# Editing a minibinder against a BetI-type repressor

The target is a BetI-type transcriptional repressor C-terminal domain-containing protein from Burkholderia ubonensis.

Target sequence: MIQPAIMSSARAHVRITIEIGVEATRNDDIAALFVANESLVKGRLAALVKRGIAQRRIDRTLKPDLTAAWLLALTEGAFMRVASEPGFKMKANTQMLRLIIQRMLRPQ

Starting binder: FFGFYAYFLLVLVKGIIDDDDDDDDDDDDFVDELIKEMKKSTIKFLEKLKEFFEKLVNSSSPGGSDSDRYKEIVEILKSMIEELKKP

Predicted structure:
Amino acid sequence: MIQPAIMSSARAHVRITIEIGVEATRNDDIAALFVANESLVKGRLAALVKRGIAQRRIDRTLKPDLTAAWLLALTEGAFMRVASEPGFKMKANTQMLRLIIQRMLRPQ
Amino acid sequence: FFGFYAYFLLVLVKGIIDDDDDDDDDDDDFVDELIKEMKKSTIKFLEKLKEFFEKLVNSSSPGGSDSDRYKEIVEILKSMIEELKKP
Repeated sequence: MIQPAIMSSARAHVRITIEIGVEATRNDDIAALFVANESLVKGRLAALVKRGIAQRRIDRTLKPDLTAAWLLALTEGAFMRVASEPGFKMKANTQMLRLIIQRMLRPQ
Repeated sequence: FFGFYAYFLLVLVKGIIDDDDDDDDDDDDFVDELIKEMKKSTIKFLEKLKEFFEKLVNSSSPGGSDSDRYKEIVEILKSMIEELKKP
């Protein structure tokens, strides 16, 4: 079934993320790759938030850089939960994450 | 953590911003280009990680547990790259 393969792929992705993270704690070249990628990702997320604020689709009181960092943290936490919690229902929790993000960004 | 998940987060946030409001925004090209560039940079990031772990395979003892672990990491990174390159 395609859906079980997707769930298996997500769990494998999270496990390898942990293993690479462990290697990064003792390898400066890997750590530098992570830092550069995180900076790029957050910059692009911040640009998207800033665009949404300009279009009045995102709450103008949000600081784009901090919002981007918290969006990334939420997503990373959700994926870590897939690996850590038996019975974590991916579909229902993805729907909840989307709702949380929508409420976070919603204009006041 | 890894840019792979951030690509999908960008797609999600774009979907929230574009939420069925019938305002056709001329900024569609900006967001589309941002997502395209993110996909490219994510592939490049994963390729650099794969290259690094390939070097660790080559410098580790053949048949050792470290070598097998690094090979598994390389195969999973290759799979992630191939998935992102699909149309």

Every structure here is computed, and every effect on binding is inferred from those models rather than measured.

## Step 1: Tyr5→Trp, Phe52→Tyr and Glu72→Arg

In the starting binder, the first baseline, Tyr5 rests against the target's His13 and Phe79, Phe52 against its Asn27 and Ile30, and Glu72 forms a salt bridge with its Arg15. What do two altered rings and a reversed charge do?

Prediction: Together they are neutral, and the baseline stays. Trp5 keeps Phe79 but leaves His13, Tyr52 adds a hydrogen bond to Asn27, and Arg72 gives up the salt bridge. Gains and losses may cancel.

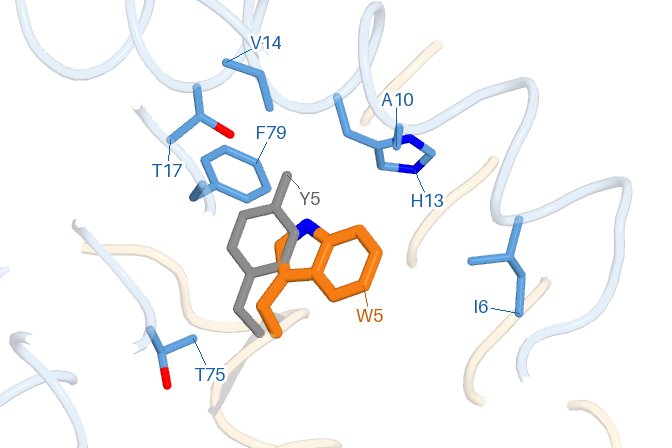
Tyr5→Trp near target His13 and Phe79, with the old side chain gray, the new one orange and target residues blue. Throughout, dashed lines are the polar contacts of just the one model drawn; only those that persist from model to model count as bonds in the text.

## Step 2: Leu9→Tyr

Leu9, in the binder's first helix, nestles against target Leu45, Leu71 and Leu72. How does tyrosine fare among these leucines?

Prediction: The design ranks about the same and is not adopted. The binder docks differently, however, and Tyr9 finds no consistent partner, so this is no evidence that tyrosine fits the original site.

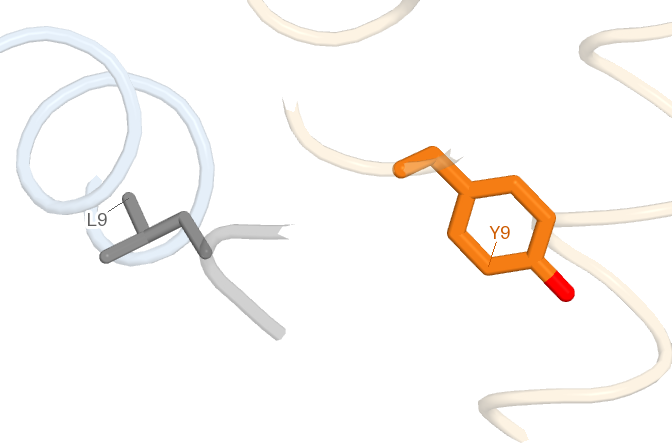
Leu9→Tyr, with the old binder overlaid on the new pose and no target residue near enough to draw.

## Step 3: Glu72→Asp

Glu72, in the binder's third helix, pairs with target Arg15. What happens with a shorter acid?

Prediction: No change in affinity is expected, and Glu72 stays. Asp72 only grazes Arg15, suggesting that the salt bridge contributes little.

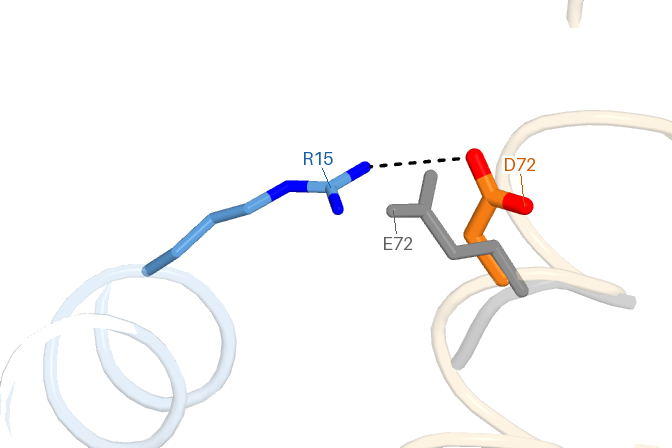
Glu72→Asp beside target Arg15.

## Step 4: Phe52→Gln and Ile73→Val

Binder Phe52, in the second helix, touches target Asn27 and Ile30, while Ile73, in the third, touches target Ile16 and Ile20. What comes of shrinking both?

Prediction: The design ranks far better and becomes the baseline. Gln52 retains Ile30, Val73 retains Ile20, and binder Tyr70 now reaches target Glu23. Less bulk may let the helices settle more comfortably, but the contacts hardly explain so large a gain, and neither edit can be credited alone.

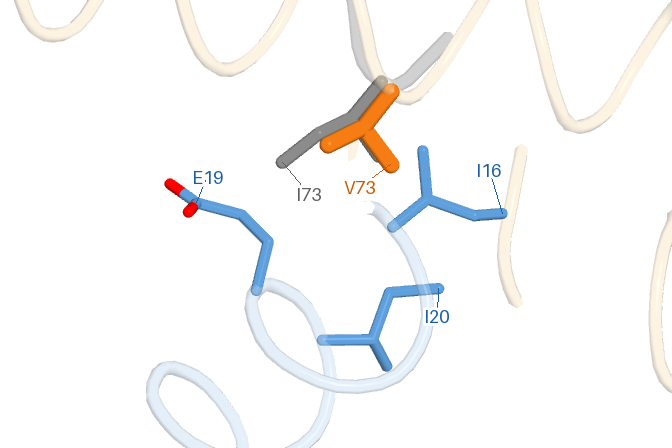
Ile73→Val near target Ile16, Glu19 and Ile20.

## Step 5: Leu9→Phe, Phe45→Met and Leu56→Pro

Binder Leu9 sits among the target's leucines, Phe45 lies against its Leu33, Phe34 and Asn37, and Leu56 meets its Glu23. How do these replacements fare?

Prediction: The design is predicted to bind far worse and is dropped. The binder moves, with Phe9 now facing a patch that includes target Phe79, Leu97 and Ile101. Met45 keeps the same partners, while Pro56 loses contact. A bulky ring at 9 or a helix-disrupting proline could be responsible.

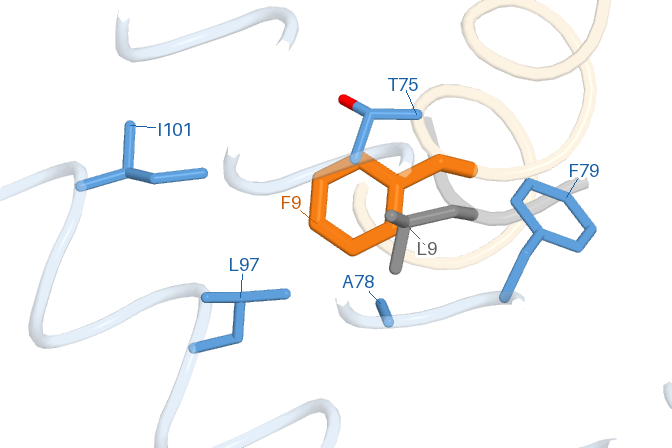
Leu9→Phe, with the old binder overlaid on the new pose, near target Thr75, Ala78, Phe79, Leu97 and Ile101.

## Step 6: Phe45→Met

The ring of binder Phe45 covers target Leu33, Phe34 and Asn37. What does methionine do here on its own?

Prediction: It is deleterious, so Phe45 remains. Met45 misses Phe34, as does the binder's nearby Leu49. A flexible chain probably covers this aromatic patch less well than a flat ring.

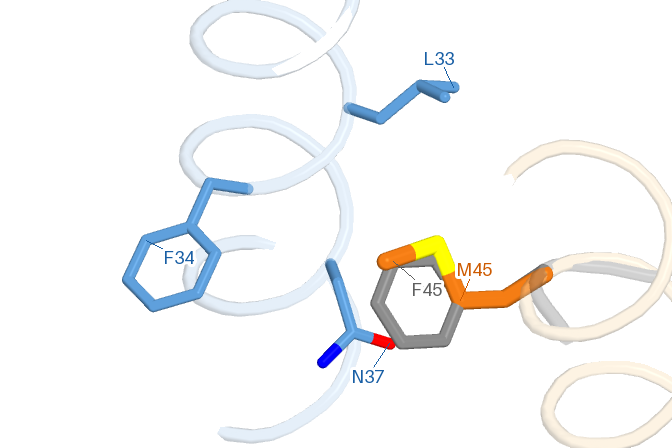
Phe45→Met against target Leu33, Phe34 and Asn37.

## Step 7: Val13→Ala

Val13, in the binder's first helix, leans on target Leu48. What follows from trimming it?

Prediction: Affinity is expected to fall, and the edit is discarded. Ala13 no longer holds on to the target, and binder Leu9 and Leu10 lose target Leu72 and Leu45, respectively. Valine's branches seem to support this whole hydrophobic stretch.

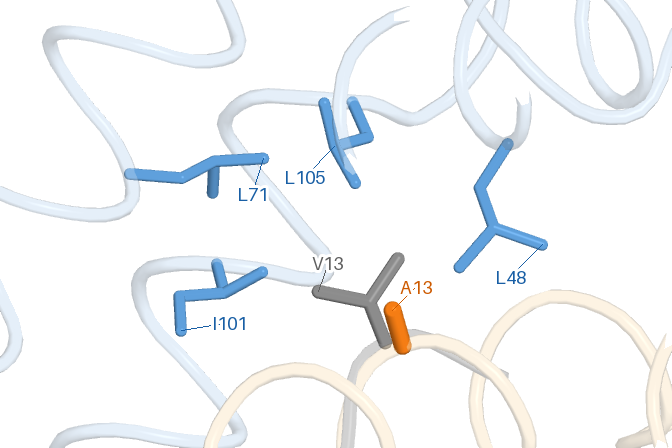
Val13→Ala near target Leu48, Leu71 and Ile101.

## Step 8: Met38→Trp

Met38, in the binder's second helix, lies against target Val41 and Arg44. How does a much larger side chain do?

Prediction: The design ranks worse, leaving the baseline unchanged. Trp38 has the same partners, but binder Ile16 and Ile17 lose their packing with target Arg98 and Arg57, respectively. The rigid ring may nudge the first helix out of place.

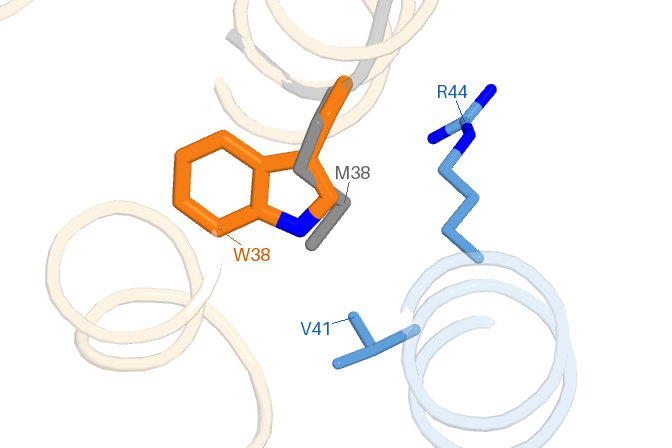
Met38→Trp beside target Val41 and Arg44.

## Step 9: Gly15→Asp

Gly15, in the binder's first helix, only brushes target Arg98. What does adding an acidic side chain do?

Prediction: The edit is expected to enhance affinity and joins the baseline. Asp15 makes just light contact with target Met1 and Arg98, while binder Ile76 gains target Ala12. Attraction to the arginine, or a steadier helix without glycine, could explain the gain.

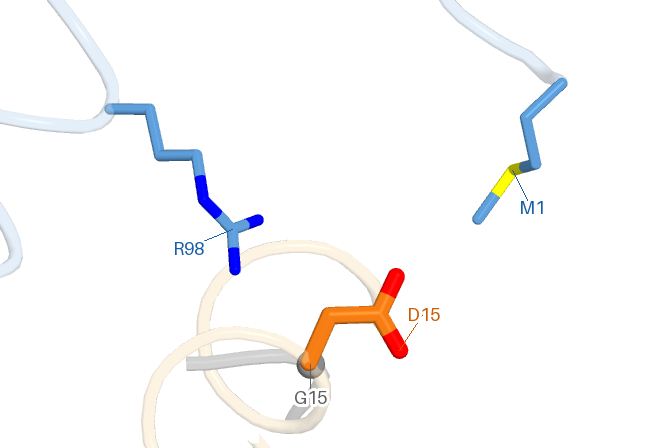
Gly15→Asp near target Met1 and Arg98.

## Step 10: Tyr5→Val

Binder Tyr5 now contacts target Ile6, His13 and Phe79, and hydrogen-bonds to His13. What is the effect of a small branched residue?

Prediction: Binding is predicted to be worse, so Tyr5 stays. Val5 touches Thr75 and Phe79 but loses Ile6 and His13. Although binder Asp15 forms a salt bridge with Arg98, that apparently cannot make up for the missing ring.

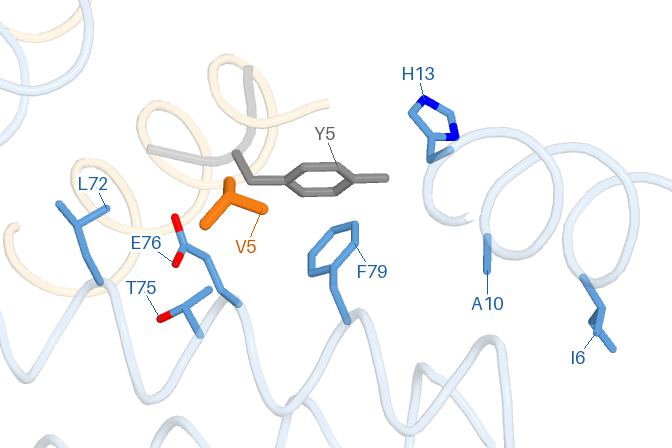
Tyr5→Val near target Ile6, His13, Thr75 and Phe79.

## Step 11: Lys40→Glu

Lys40, in the binder's second helix, has no lasting contact with the target. Does its charge matter?

Prediction: The reversal is neutral and is not kept. Glu40 also stays clear of the target, which likely explains the indifference.

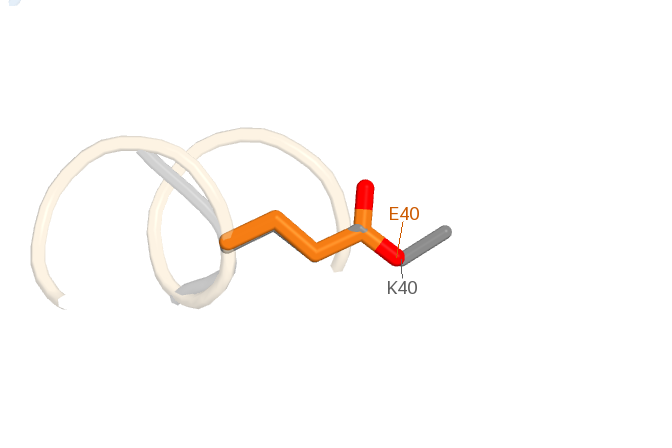
Lys40→Glu, with no target residue near enough to draw.

## Step 12: Phe2→Ser, Asp27→Leu and Val73→Ala

Binder Phe2 touches target Thr17 and Phe34, Asp27 has no regular partner in this baseline, and Val73 touches target Ile16 and Ile20. What results from changing all three?

Prediction: The design ranks better, and all three edits enter the baseline. Ser2 hydrogen-bonds to target Glu38 and sits against Val41 and Leu72. Leu27 lies along target Arg51, Gly52 and Arg57, with a backbone hydrogen bond to Gln55, while Ala73 only skims Ile16. The new contacts at 2 and 27 plausibly help, though no edit is isolated.

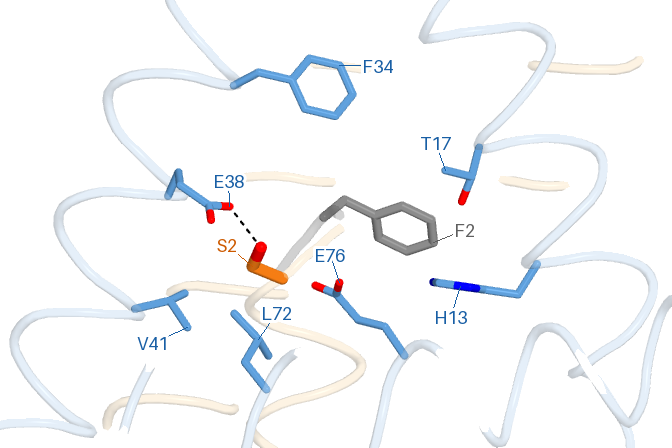
Phe2→Ser among target Thr17, Phe34, Glu38, Val41 and Leu72.

## Step 13: Met38→Phe and Lys40→Glu

Binder Met38 still rests on target Val41 and Arg44, and Lys40 remains free of the target. How does this pair of edits fare?

Prediction: It is expected to reduce affinity and is set aside. Phe38 adds target Leu45 and Glu40 stays unengaged, but binder Glu37 and Ser41 lose their hydrogen bonds to Arg44. Since Lys40→Glu was neutral on an earlier baseline and tryptophan at 38 also ranked worse, the ring is the likelier cause.

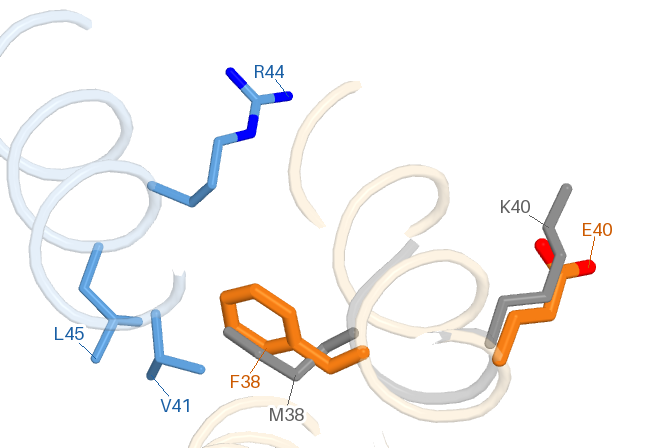
Met38→Phe and Lys40→Glu, with target Val41, Arg44 and Leu45.

## Step 14: Leu10→Arg, Ile16→Thr and Pro87→Leu

Binder Leu10 meets target Leu45, binder Ile16 meets target Arg98, Ile101 and Gln102, and the terminal Pro87 has no partner. What do these edits bring?

Prediction: The design ranks far worse and is abandoned. The binder is displaced, Thr16 touches target Gln95 instead, and neither Arg10 nor Leu87 engages. Making the first helix's hydrophobic face more polar is a likely cause, though the edits cannot be separated.

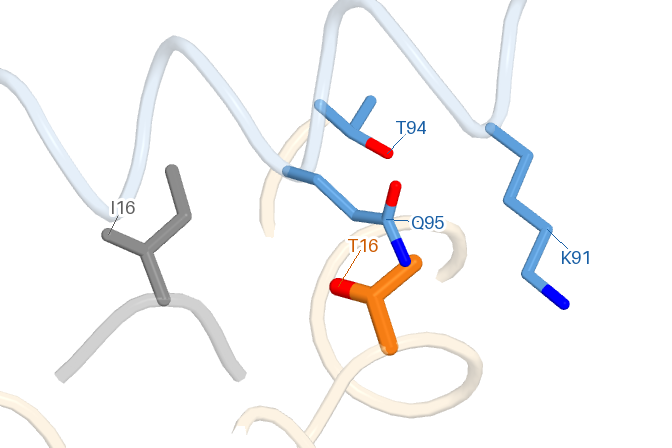
Ile16→Thr, with the old binder overlaid on the new pose, near target Lys91, Thr94 and Gln95.

## Step 15: Phe4→Met, Asp26→Met and Glu72→Lys

Binder Phe4 contacts target Ile6, His13 and Phe79, and Asp26 grazes target Arg51 and Gln55. Glu72 pairs with target Arg15 but lies near the like-charged Glu19. What do two methionines and a lysine do?

Prediction: The ranking holds about level, as does the baseline. Met4 moves to target Thr17, Ile20 and Phe34, which binder Phe1 vacates. Met26 brushes Gln55, and Lys72 rests on target Ile16. Contacts seem to be traded rather than added.

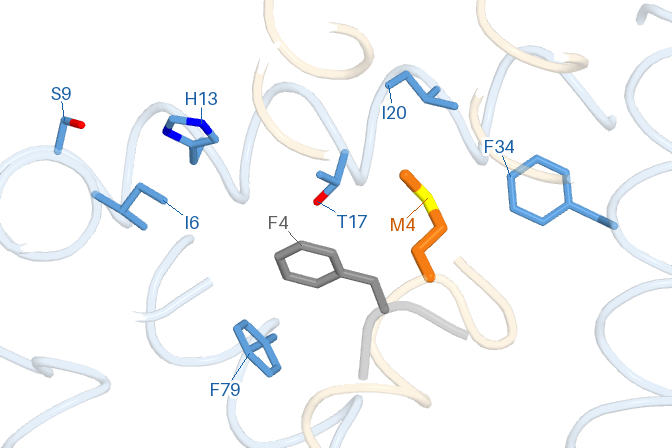
Phe4→Met among target Ile6, His13, Thr17, Ile20, Phe34 and Phe79.

## Step 16: Phe8→Trp, Leu34→Phe and Glu83→Asp

Binder Phe8 lies against target Met7, Thr75, Phe79 and Thr94, Leu34 against target Arg44 and Leu48, and Glu83 just reaches target Ala5. What happens with two larger side chains and a shorter acid?

Prediction: The combination is strongly deleterious and is rejected. Trp8 exchanges Met7 and Phe79 for Leu97, binder Phe34 loses Leu48, and Asp83 changes little. Binder Phe1 also leaves its patch. Crowding by either new ring could be the reason.

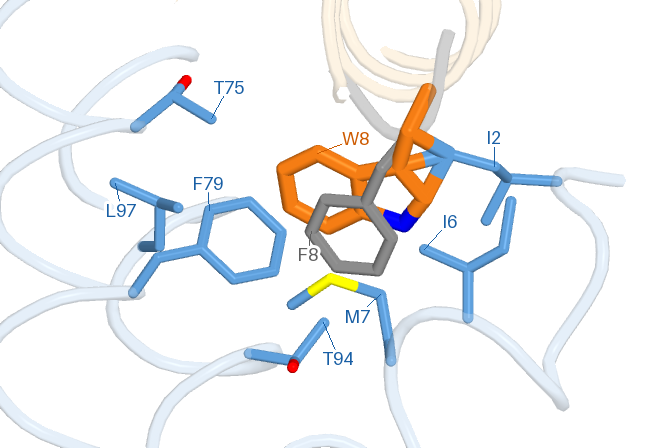
Phe8→Trp near target Met7, Thr75, Phe79, Thr94 and Leu97.

## Step 17: Ala6→Ile, Ile16→Leu and Phe53→Tyr

Binder Ala6 touches target Leu45, Ile16 touches target Arg98, Ile101 and Gln102, and Phe53 touches target Ile20, Glu23 and Ile30. How do these substitutions compare?

Prediction: Binding is predicted to be similar, and none is carried forward. Ile6 switches to target Val41, while Leu16 and Tyr53 keep their predecessors' partners, probably because they preserve size and character.

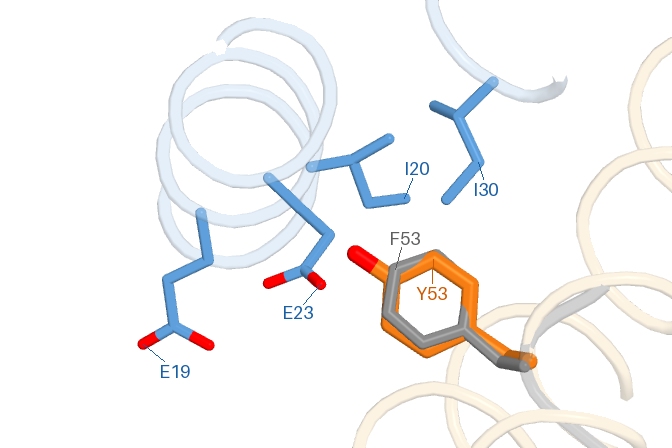
Phe53→Tyr near target Ile20, Glu23 and Ile30.

## Step 18: Phe8→Tyr and Phe45→Arg

Binder Phe8 sits by target Met7, Thr75, Phe79 and Thr94, and Phe45 by target Leu33, Phe34 and Asn37. What do more polar residues offer?

Prediction: This pair ranks worse, so both phenylalanines stay. Tyr8 hydrogen-bonds to Thr94. Arg45 hydrogen-bonds to Asn37 and touches Ala36, but leaves Leu33 and Phe34. That lost hydrophobic cover echoes Phe45→Met, although Tyr8 may share the blame.

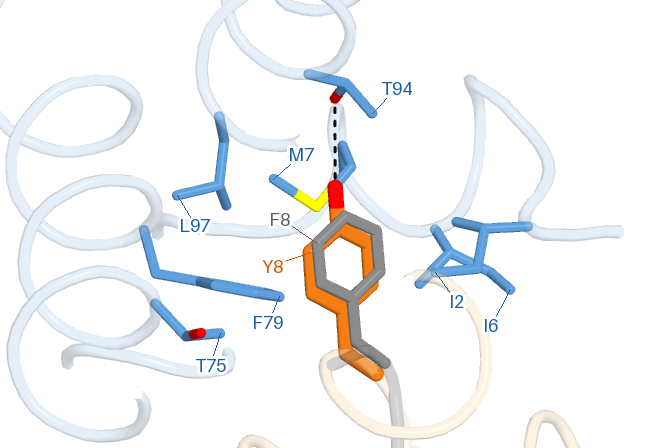
Phe8→Tyr near target Met7, Thr75, Phe79 and Thr94.

## Step 19: Phe8→Ile

The ring of binder Phe8 spans target Met7, Thr75, Phe79 and Thr94. Does this position need to be aromatic?

Prediction: The edit is neutral, and the baseline stands. Ile8 keeps Phe79 and picks up target Ile2, so a smaller hydrophobic residue appears adequate.

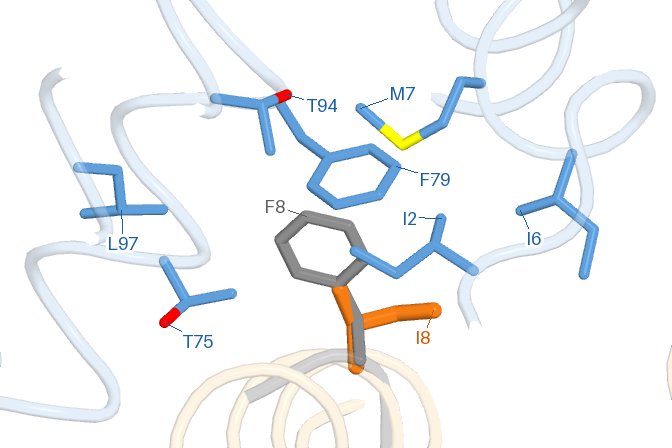
Phe8→Ile near target Ile2, Met7 and Phe79.

## The final design

The best design is the baseline from step 12. It carries Phe2→Ser, Gly15→Asp, Asp27→Leu, Phe52→Gln and Ile73→Ala (by way of valine), ranks far better than the start and has a confidently predicted interface.

Final binder: FSGFYAYFLLVLVKDIIDDDDDDDDDLDDFVDELIKEMKKSTIKFLEKLKEQFEKLVNSSSPGGSDSDRYKEAVEILKSMIEELKKP

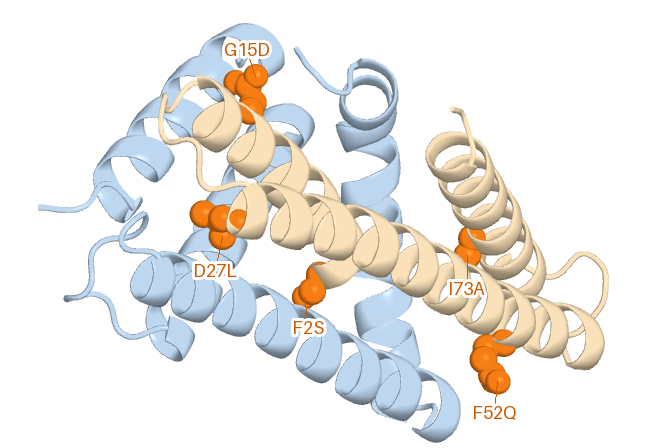
The final complex, with the target pale blue, the binder pale orange and side chains that differ from the start as orange spheres.

## What does this target want from a binder?

The predictions favor a hydrophobic first helix, with binder Leu9, Leu10, Val13 and Ile16 facing the surface around target Leu45, Leu48, Leu71 and Ile101. They favor a ring at binder position 5 by target Phe79, phenylalanine at 45 over target Leu33 and Phe34, and flexible methionine at 38 by target Val41 and Arg44. Position 8 accepts phenylalanine or isoleucine.

Around this core, the models favor aspartate at binder position 15, near target Arg98. Serine at 2, leucine at 27, glutamine at 52 and a small residue at 73 are supported only in combination. Charge at 40 and the salt bridge at 72 appear to matter little.

The predictions argue against trimming binder Tyr5 or Val13, replacing Phe45, or putting a ring at 38. With less certainty, because the edits came in groups, they also discourage polar residues at 10 and 16, extra bulk at 8 and 34, and phenylalanine at 9 or proline at 56.